Q: The target is a bacterial multi-ubiquitin domain-containing protein: MAVEKDIEVEVWVNDKPVVLRGVRQTGASIKQAAITEGVRIDEDFVLSIELGGGRTKLVGDDDEVVVRAGERFLAIENDDNS

The starting nanobody, numbered sequentially along its chain, is: QVQLQESGGGLVQPGGSLRLSCTASESKGRIGVMGWYRQISGKERELVARILLDIDTLDYSDSVKGRFTITRDNTKNTVYLQMNSLKRGDTAVYYCNALIVNKKTLEHIWGQGTQVTVSS

Here is the predicted structure of the unmutated complex.
Amino acid sequence: MAVEKDIEVEVWVNDKPVVLRGVRQTGASIKQAAITEGVRIDEDFVLSIELGGGRTKLVGDDDEVVVRAGERFLAIENDDNS
Amino acid sequence: QVQLQESGGGLVQPGGSLRLSCTASESKGRIGVMGWYRQISGKERELVARILLDIDTLDYSDSVKGRFTITRDNTKNTVYLQMNSLKRGDTAVYYCNALIVNKKTLEHIWGQGTQVTVSS
């Protein structure tokens, strides 16, 4: 039986596959994994999880998420400009 | 505030075509995603097609791939949905949606919806 941190979970960030190590993640760790795998985002992008039907939920950098295979995330460039 | 102005829709026979358009008014945030969802009677609203505007990435539901095409007008906040080879199962209310990011917050803006009816 694998311990939690040894489990790999594949999710989607901006329609790109991203492999996460462990099911317990944060918004920051999901973005960092995406960056490491070459998704064109940075840590200031705003992350949300898609809930179906056009519903999303914001995932802040420190928000804890238990991820499941196939979950879809959107990372959208933040609007720092006025 | 952002408003979406939709046009298009109507009644068409199976195999026919329709084109929807949606224009977003100016917003204080940045529009990160624009696209179309639909609600088939008795079902939950589902994605049809969308554009992740930062990278021009297109996302289509499997049920419309190869038949529907989403495009944008780079000079305006406008997206179009070209619907070809329409089937009776495409009958639904189609809603334009924009996802707006402003200072680390997210807001979904929805259009009023336009009826598409495919009937012989």

A: All structures and outcomes here are model predictions rather than experimental findings.

Q: What does V33L/K104F do to the nanobody?

A: V33 rests against target I76, while K104 contacts target V46 and hydrogen-bonds through its backbone to target N78. The variant ranks worse than the start, which remains the working design. L33 shifts to target L74, and F104 only grazes target L58. Giving up the original contacts probably hurts, though either change could be responsible.

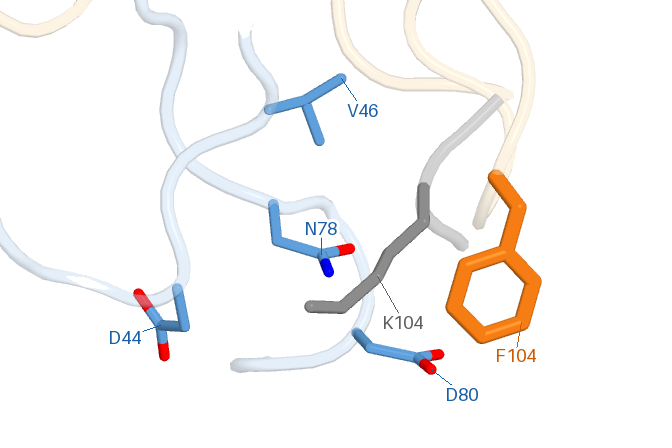
K104F near target D44, V46, N78 and D80, with the old side chain gray, the new one orange and target residues blue. These views use one predicted model apiece and draw its polar contacts as dashes; some don't hold up in repeat predictions, and the text doesn't count them.

Q: How about R30A/R50K?

A: R30 lies against target E77 and D79, bonding to the E77 backbone. R50 forms a salt bridge with target E50 and touches target L74. Predicted binding is reduced. Alanine keeps only faint contact with D79, and lysine preserves the bridge but loses L74. Arginine's reach and broad tip may matter at one or both sites.

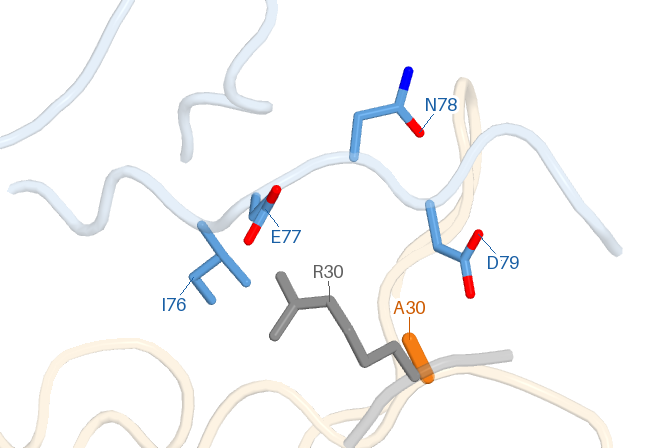
R30A beside target residues I76 through D79.

Q: And V101K/H108S?

A: V101 nestles against target V46, I76 and N78, and H108 hydrogen-bonds to target T56 and the G54 backbone. This pair is expected to reduce affinity. K101 touches target I76 and D79 but leaves V46 and N78, while S108 loses the hydrogen bonds. Lysine may suit the largely nonpolar patch poorly, and serine is probably too short.

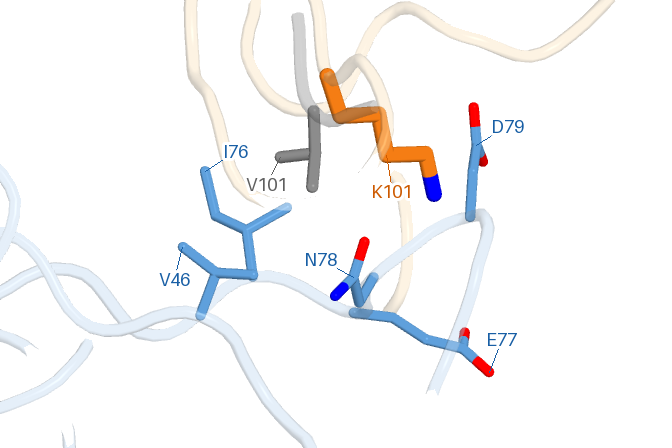
V101K with target V46, I76, N78 and D79.

Q: What happens with D59L/L106M?

A: D59 makes a salt bridge with target R72 but sits near the like-charged target D15. L106 touches target V46 and L58. Predicted binding is essentially unchanged, so neither change is kept. L59 leans on R72, M106 adds target S48, and binder R50 gains a bridge to D15. Contacts lost by binder D54 and K104 may offset these gains.

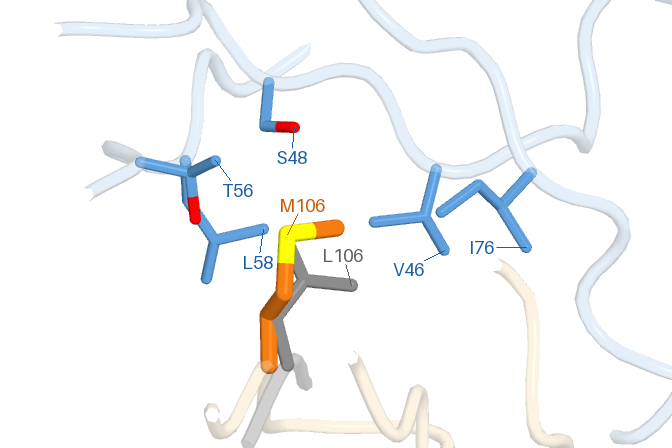
L106M among target V46, S48 and L58.

Q: What about K28R/N102H?

A: Both sit at the fringe, K28 in CDR1 brushing target D79, and N102 in CDR3 brushing target N78 and D79. The variant ranks better and becomes the working design. The new residues make the same faint contacts, which leaves the gain unexplained.

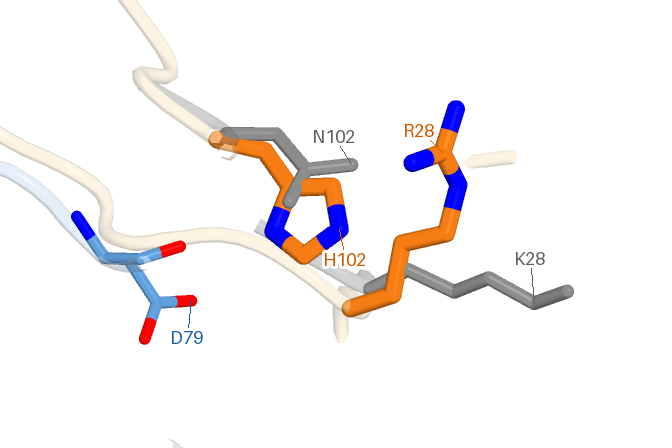
N102H and K28R near target D79.

Q: How does D54S/K104R fare on that background?

A: D54 bonds to the backbone of target E77, bringing two negative charges close together. K104 meets target V46 and N78. This variant is predicted to bind more tightly, and both changes carry forward. R104 retains those contacts and adds a salt bridge to target D44 and hydrogen bonds to the target backbone at D44 and F45, despite the positive target K31 nearby. S54 only skims target F45 and E77. The new bonds, relief of repulsion between the acids, or both could account for the gain.

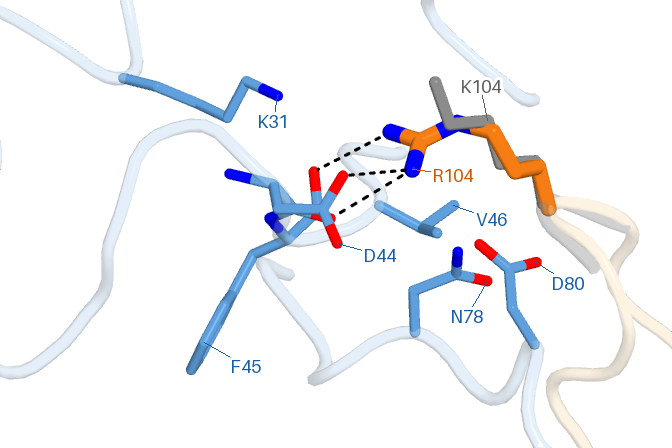
K104R with target K31, D44, F45, V46 and N78.

Q: What comes of D59F/H108N?

A: In the working design, D59 presses against another acid, target D15, while H108 bonds to target G54 and T56. Predicted binding is improved, making this the working design. F59 lies against target D15 and R72, and N108 preserves histidine's hydrogen bonds. Binder R50 gains a bridge to D15, and binder E44 bonds to the backbone of target G53. Removing the acid may help R50 pair with D15, but that bridge also appears in D59L/L106M without a net gain, so it may not be the whole explanation.

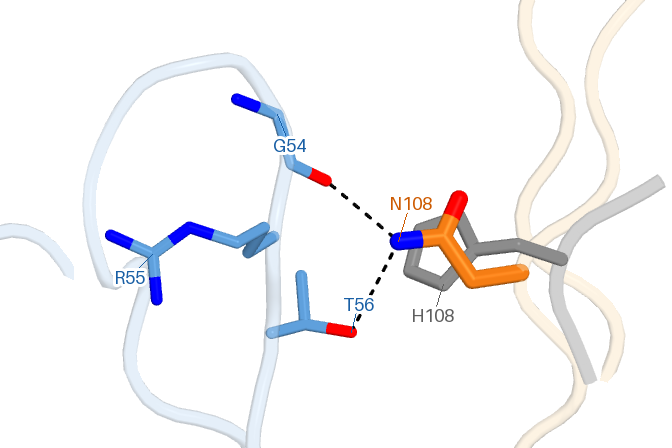
H108N beside target G54, R55 and T56.

Q: And T57S/V101N?

A: T57 lightly touches target N14 and K16, and V101 occupies the patch at target V46, I76 and N78. The variant ranks worse. S57 behaves much like threonine. N101 bonds to the target backbone at I76 and E77 but leaves N78, and binder R30 loses its own bond to E77. The new bonds may not repay the cost of stripping water from an amide.

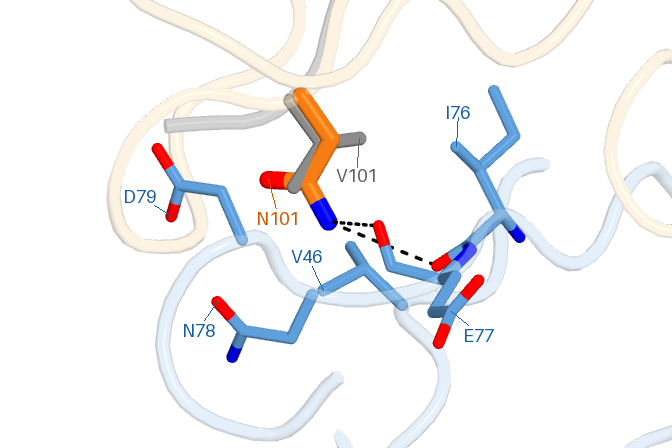
V101N with target V46, I76, E77 and N78.

Q: What does R28K/K103R do?

A: R28 grazes target D79. K103 pairs backbone to backbone with D79 and contacts target D80 and S82. The ranking stays about level, and the working design stands. K28 remains peripheral, while R103 keeps the backbone bond and S82 but loses D80. A main-chain bond plausibly tolerates such a similar side chain.

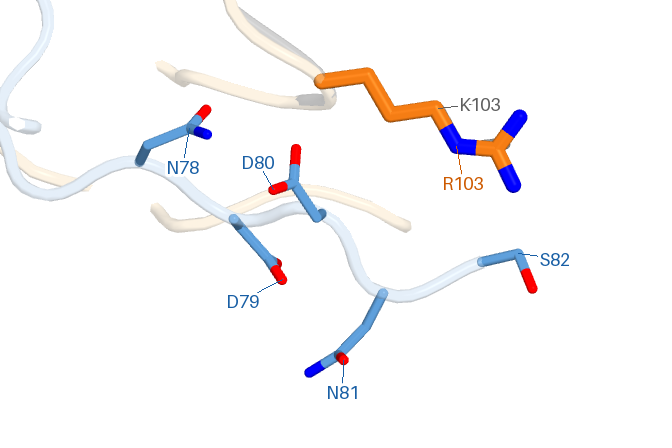
K103R along target residues N78 through S82.

Q: How about R50K/V101L?

A: R50 now bridges target D15 and E50 and touches target L74, while V101 meets target V46, I76 and N78. Predicted binding is sharply reduced. K50 retains only E50, L101 loses I76, and binder E44 lets go of target G53. Both swaps look conservative, yet lysine may be unable to span the two acids, and leucine branches differently from valine. Their shares of the loss cannot be separated.

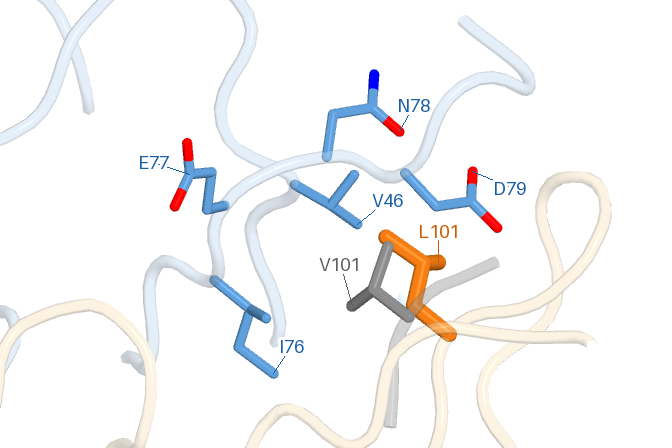
V101L near target V46, I76 and N78.

Q: What happens with R28K/T105K?

A: R28 has only its faint contact with target D79, and T105 has no lasting partner on the target. Expected affinity is about the same, so the pair is not adopted. K28 reaches target S82, K105 still finds no partner, and binder E44 loses target G53. Extra positive charge seems to offer little without an acid to meet.

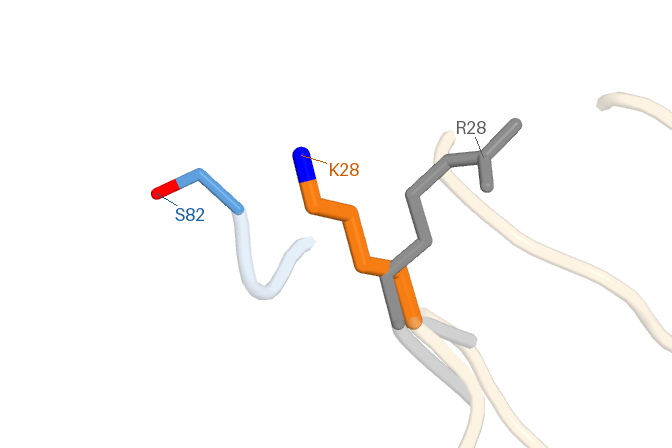
R28K beside target S82.

Q: And G29K/R30N?

A: G29 skims target D79. R30 hydrogen-bonds with target E77 and D79 and now also forms a salt bridge with E77. Predicted binding is roughly unchanged, and the working design stays. K29 remains marginal, and N30 keeps D79 but gives up E77. New bonds from binder V101 and H102 to the D79 backbone may compensate.

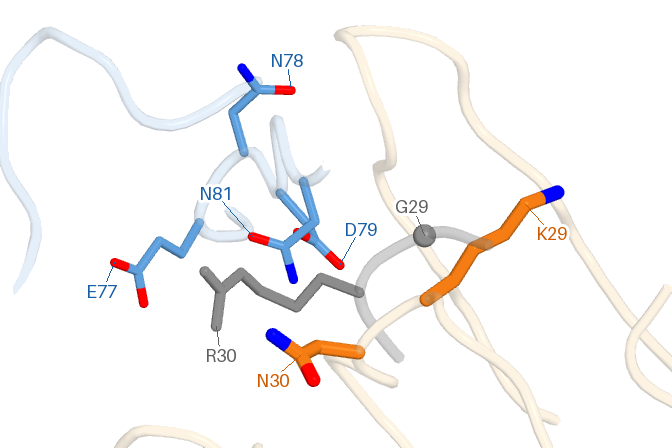
R30N and G29K with target E77, N78, D79 and N81.

Q: How does G29N/I55L fare?

A: Both original residues make only glancing contacts, G29 with target D79 and I55 with target N14 and R40. The variant is predicted to bind more weakly. N29 adds nothing, and L55 settles against R40. Elsewhere, binder E44 and L106 gain contacts while binder L99 and K103 lose some, so no clear cause emerges.

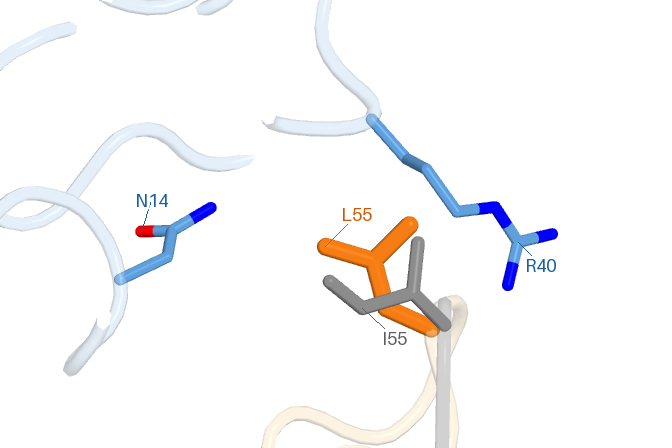
I55L near target N14 and R40.

Q: What about G29N/N108Y?

A: G29 lies at the edge of target D79, and N108 hydrogen-bonds to target T56 and the G54 backbone. This variant ranks far worse. N29 again only grazes D79. Y108 rests on G54 and T56 without those bonds, and the binder's framework residues Y37, E44 and R45 each lose an interaction with target G53. The bulky ring probably disturbs the fit around this loop, although its effect is not isolated.

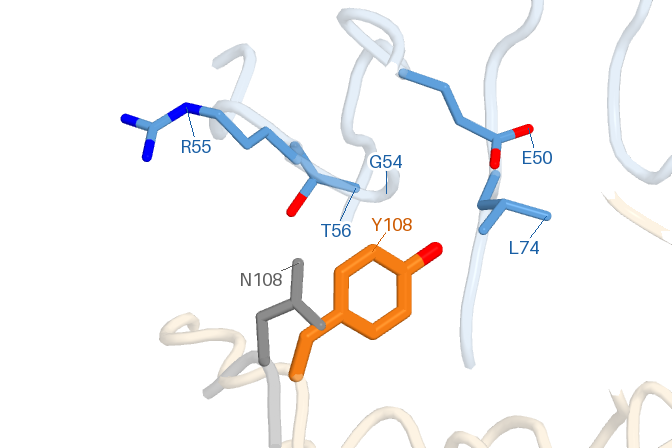
N108Y with target E50, G54, R55, T56 and L74.

Q: What comes of L99F/V101I?

A: L99 contacts target T56 and I76, and V101 sits alongside on target V46, I76 and N78. The changes are expected to reduce affinity. Both larger residues keep their partners, and F99 adds target L74, but binder N108 loses its hydrogen bond to T56. The extra bulk may crowd an already well-filled surface.

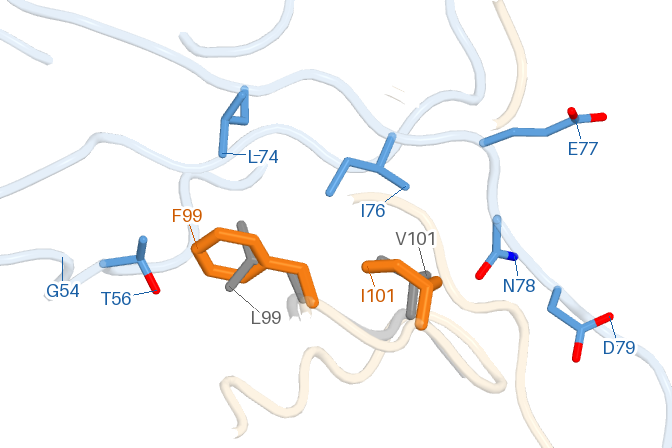
V101I and L99F against target T56, L74, I76 and N78.

Q: And F59L/R104H?

A: F59 touches target D15 and R72, while R104 bridges to target D44 and contacts target V46 and N78. The variant ranks about the same and is not carried forward. L59 keeps R72, and H104 gives up D44 and V46 but adds a hydrogen bond to N78. Binder T57 also gains a bond to D15. These replacements may balance the losses, suggesting that the D44 bridge is dispensable.

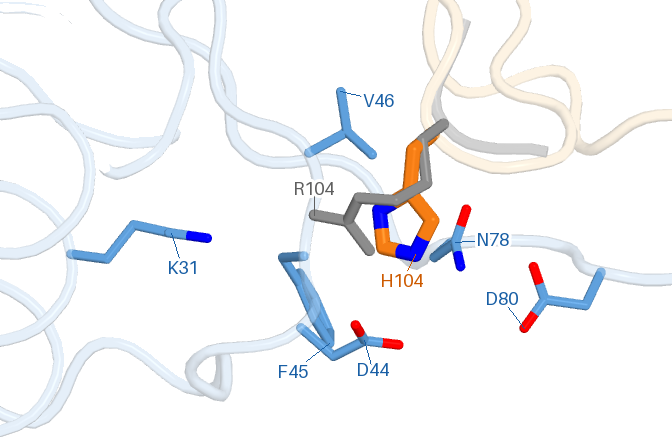
R104H near target D44, V46 and N78.

Q: What does R50G/L106G do?

A: R50 engages target D15, E50 and L74, whereas L106 now only brushes target S48, T56, L58 and I76. The variant is predicted to bind much more weakly. G50 has no stable contact, G106 just skims L58, and binder Y37 and R45 lose interactions with target G53. Losing the salt bridges is a likely cause, though the glycines may also loosen the binder's backbone.

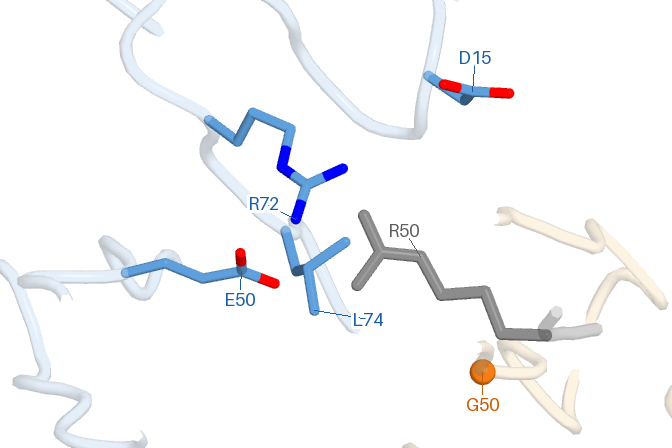
R50G with target D15, E50, R72 and L74.

Q: Which design is best overall?

A: The working design carrying K28R/D54S/D59F/N102H/K104R/H108N ranks far better than the start and has a confidently predicted interface. Its sequence is: QVQLQESGGGLVQPGGSLRLSCTASESRGRIGVMGWYRQISGKERELVARILLSIDTLFYSDSVKGRFTITRDNTKNTVYLQMNSLKRGDTAVYYCNALIVHKRTLENIWGQGTQVTVSS

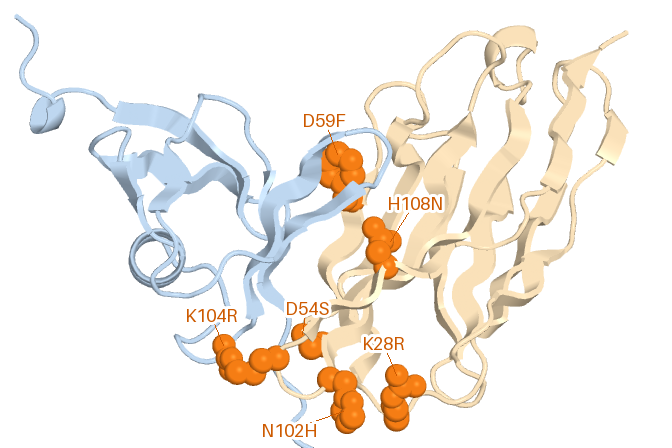
The whole final complex, with the target pale blue, the binder pale orange and side chains that differ from the start as orange spheres.

Q: What does this target want from a binder?

A: Because the changes come in pairs, preferences at single positions are inferences. The predictions favor arginine at binder position 50, spanning target D15 and E50, and modest nonpolar side chains at 33, 99 and 101 around target I76. They favor a hydrogen-bonding residue such as asparagine at 108 for target G54 and T56, leaving room for binder Y37, E44, R45 and W110 to hold the target's G53–G54 loop.

Uncharged residues appear to suit binder positions 54 and 59, which face target acids. Binder positions 30 and 102 to 104 hold the target's acidic tail largely through backbone hydrogen bonds and accept some polar alternatives, with arginine at 104 also reaching target D44.

The predictions disfavor variants with lysine or glycine at binder position 50, a larger or polar residue at 101, serine or tyrosine at 108, alanine at 30, or phenylalanine at 99 or 104. Overall, they favor matched size and well-placed polar groups over added bulk.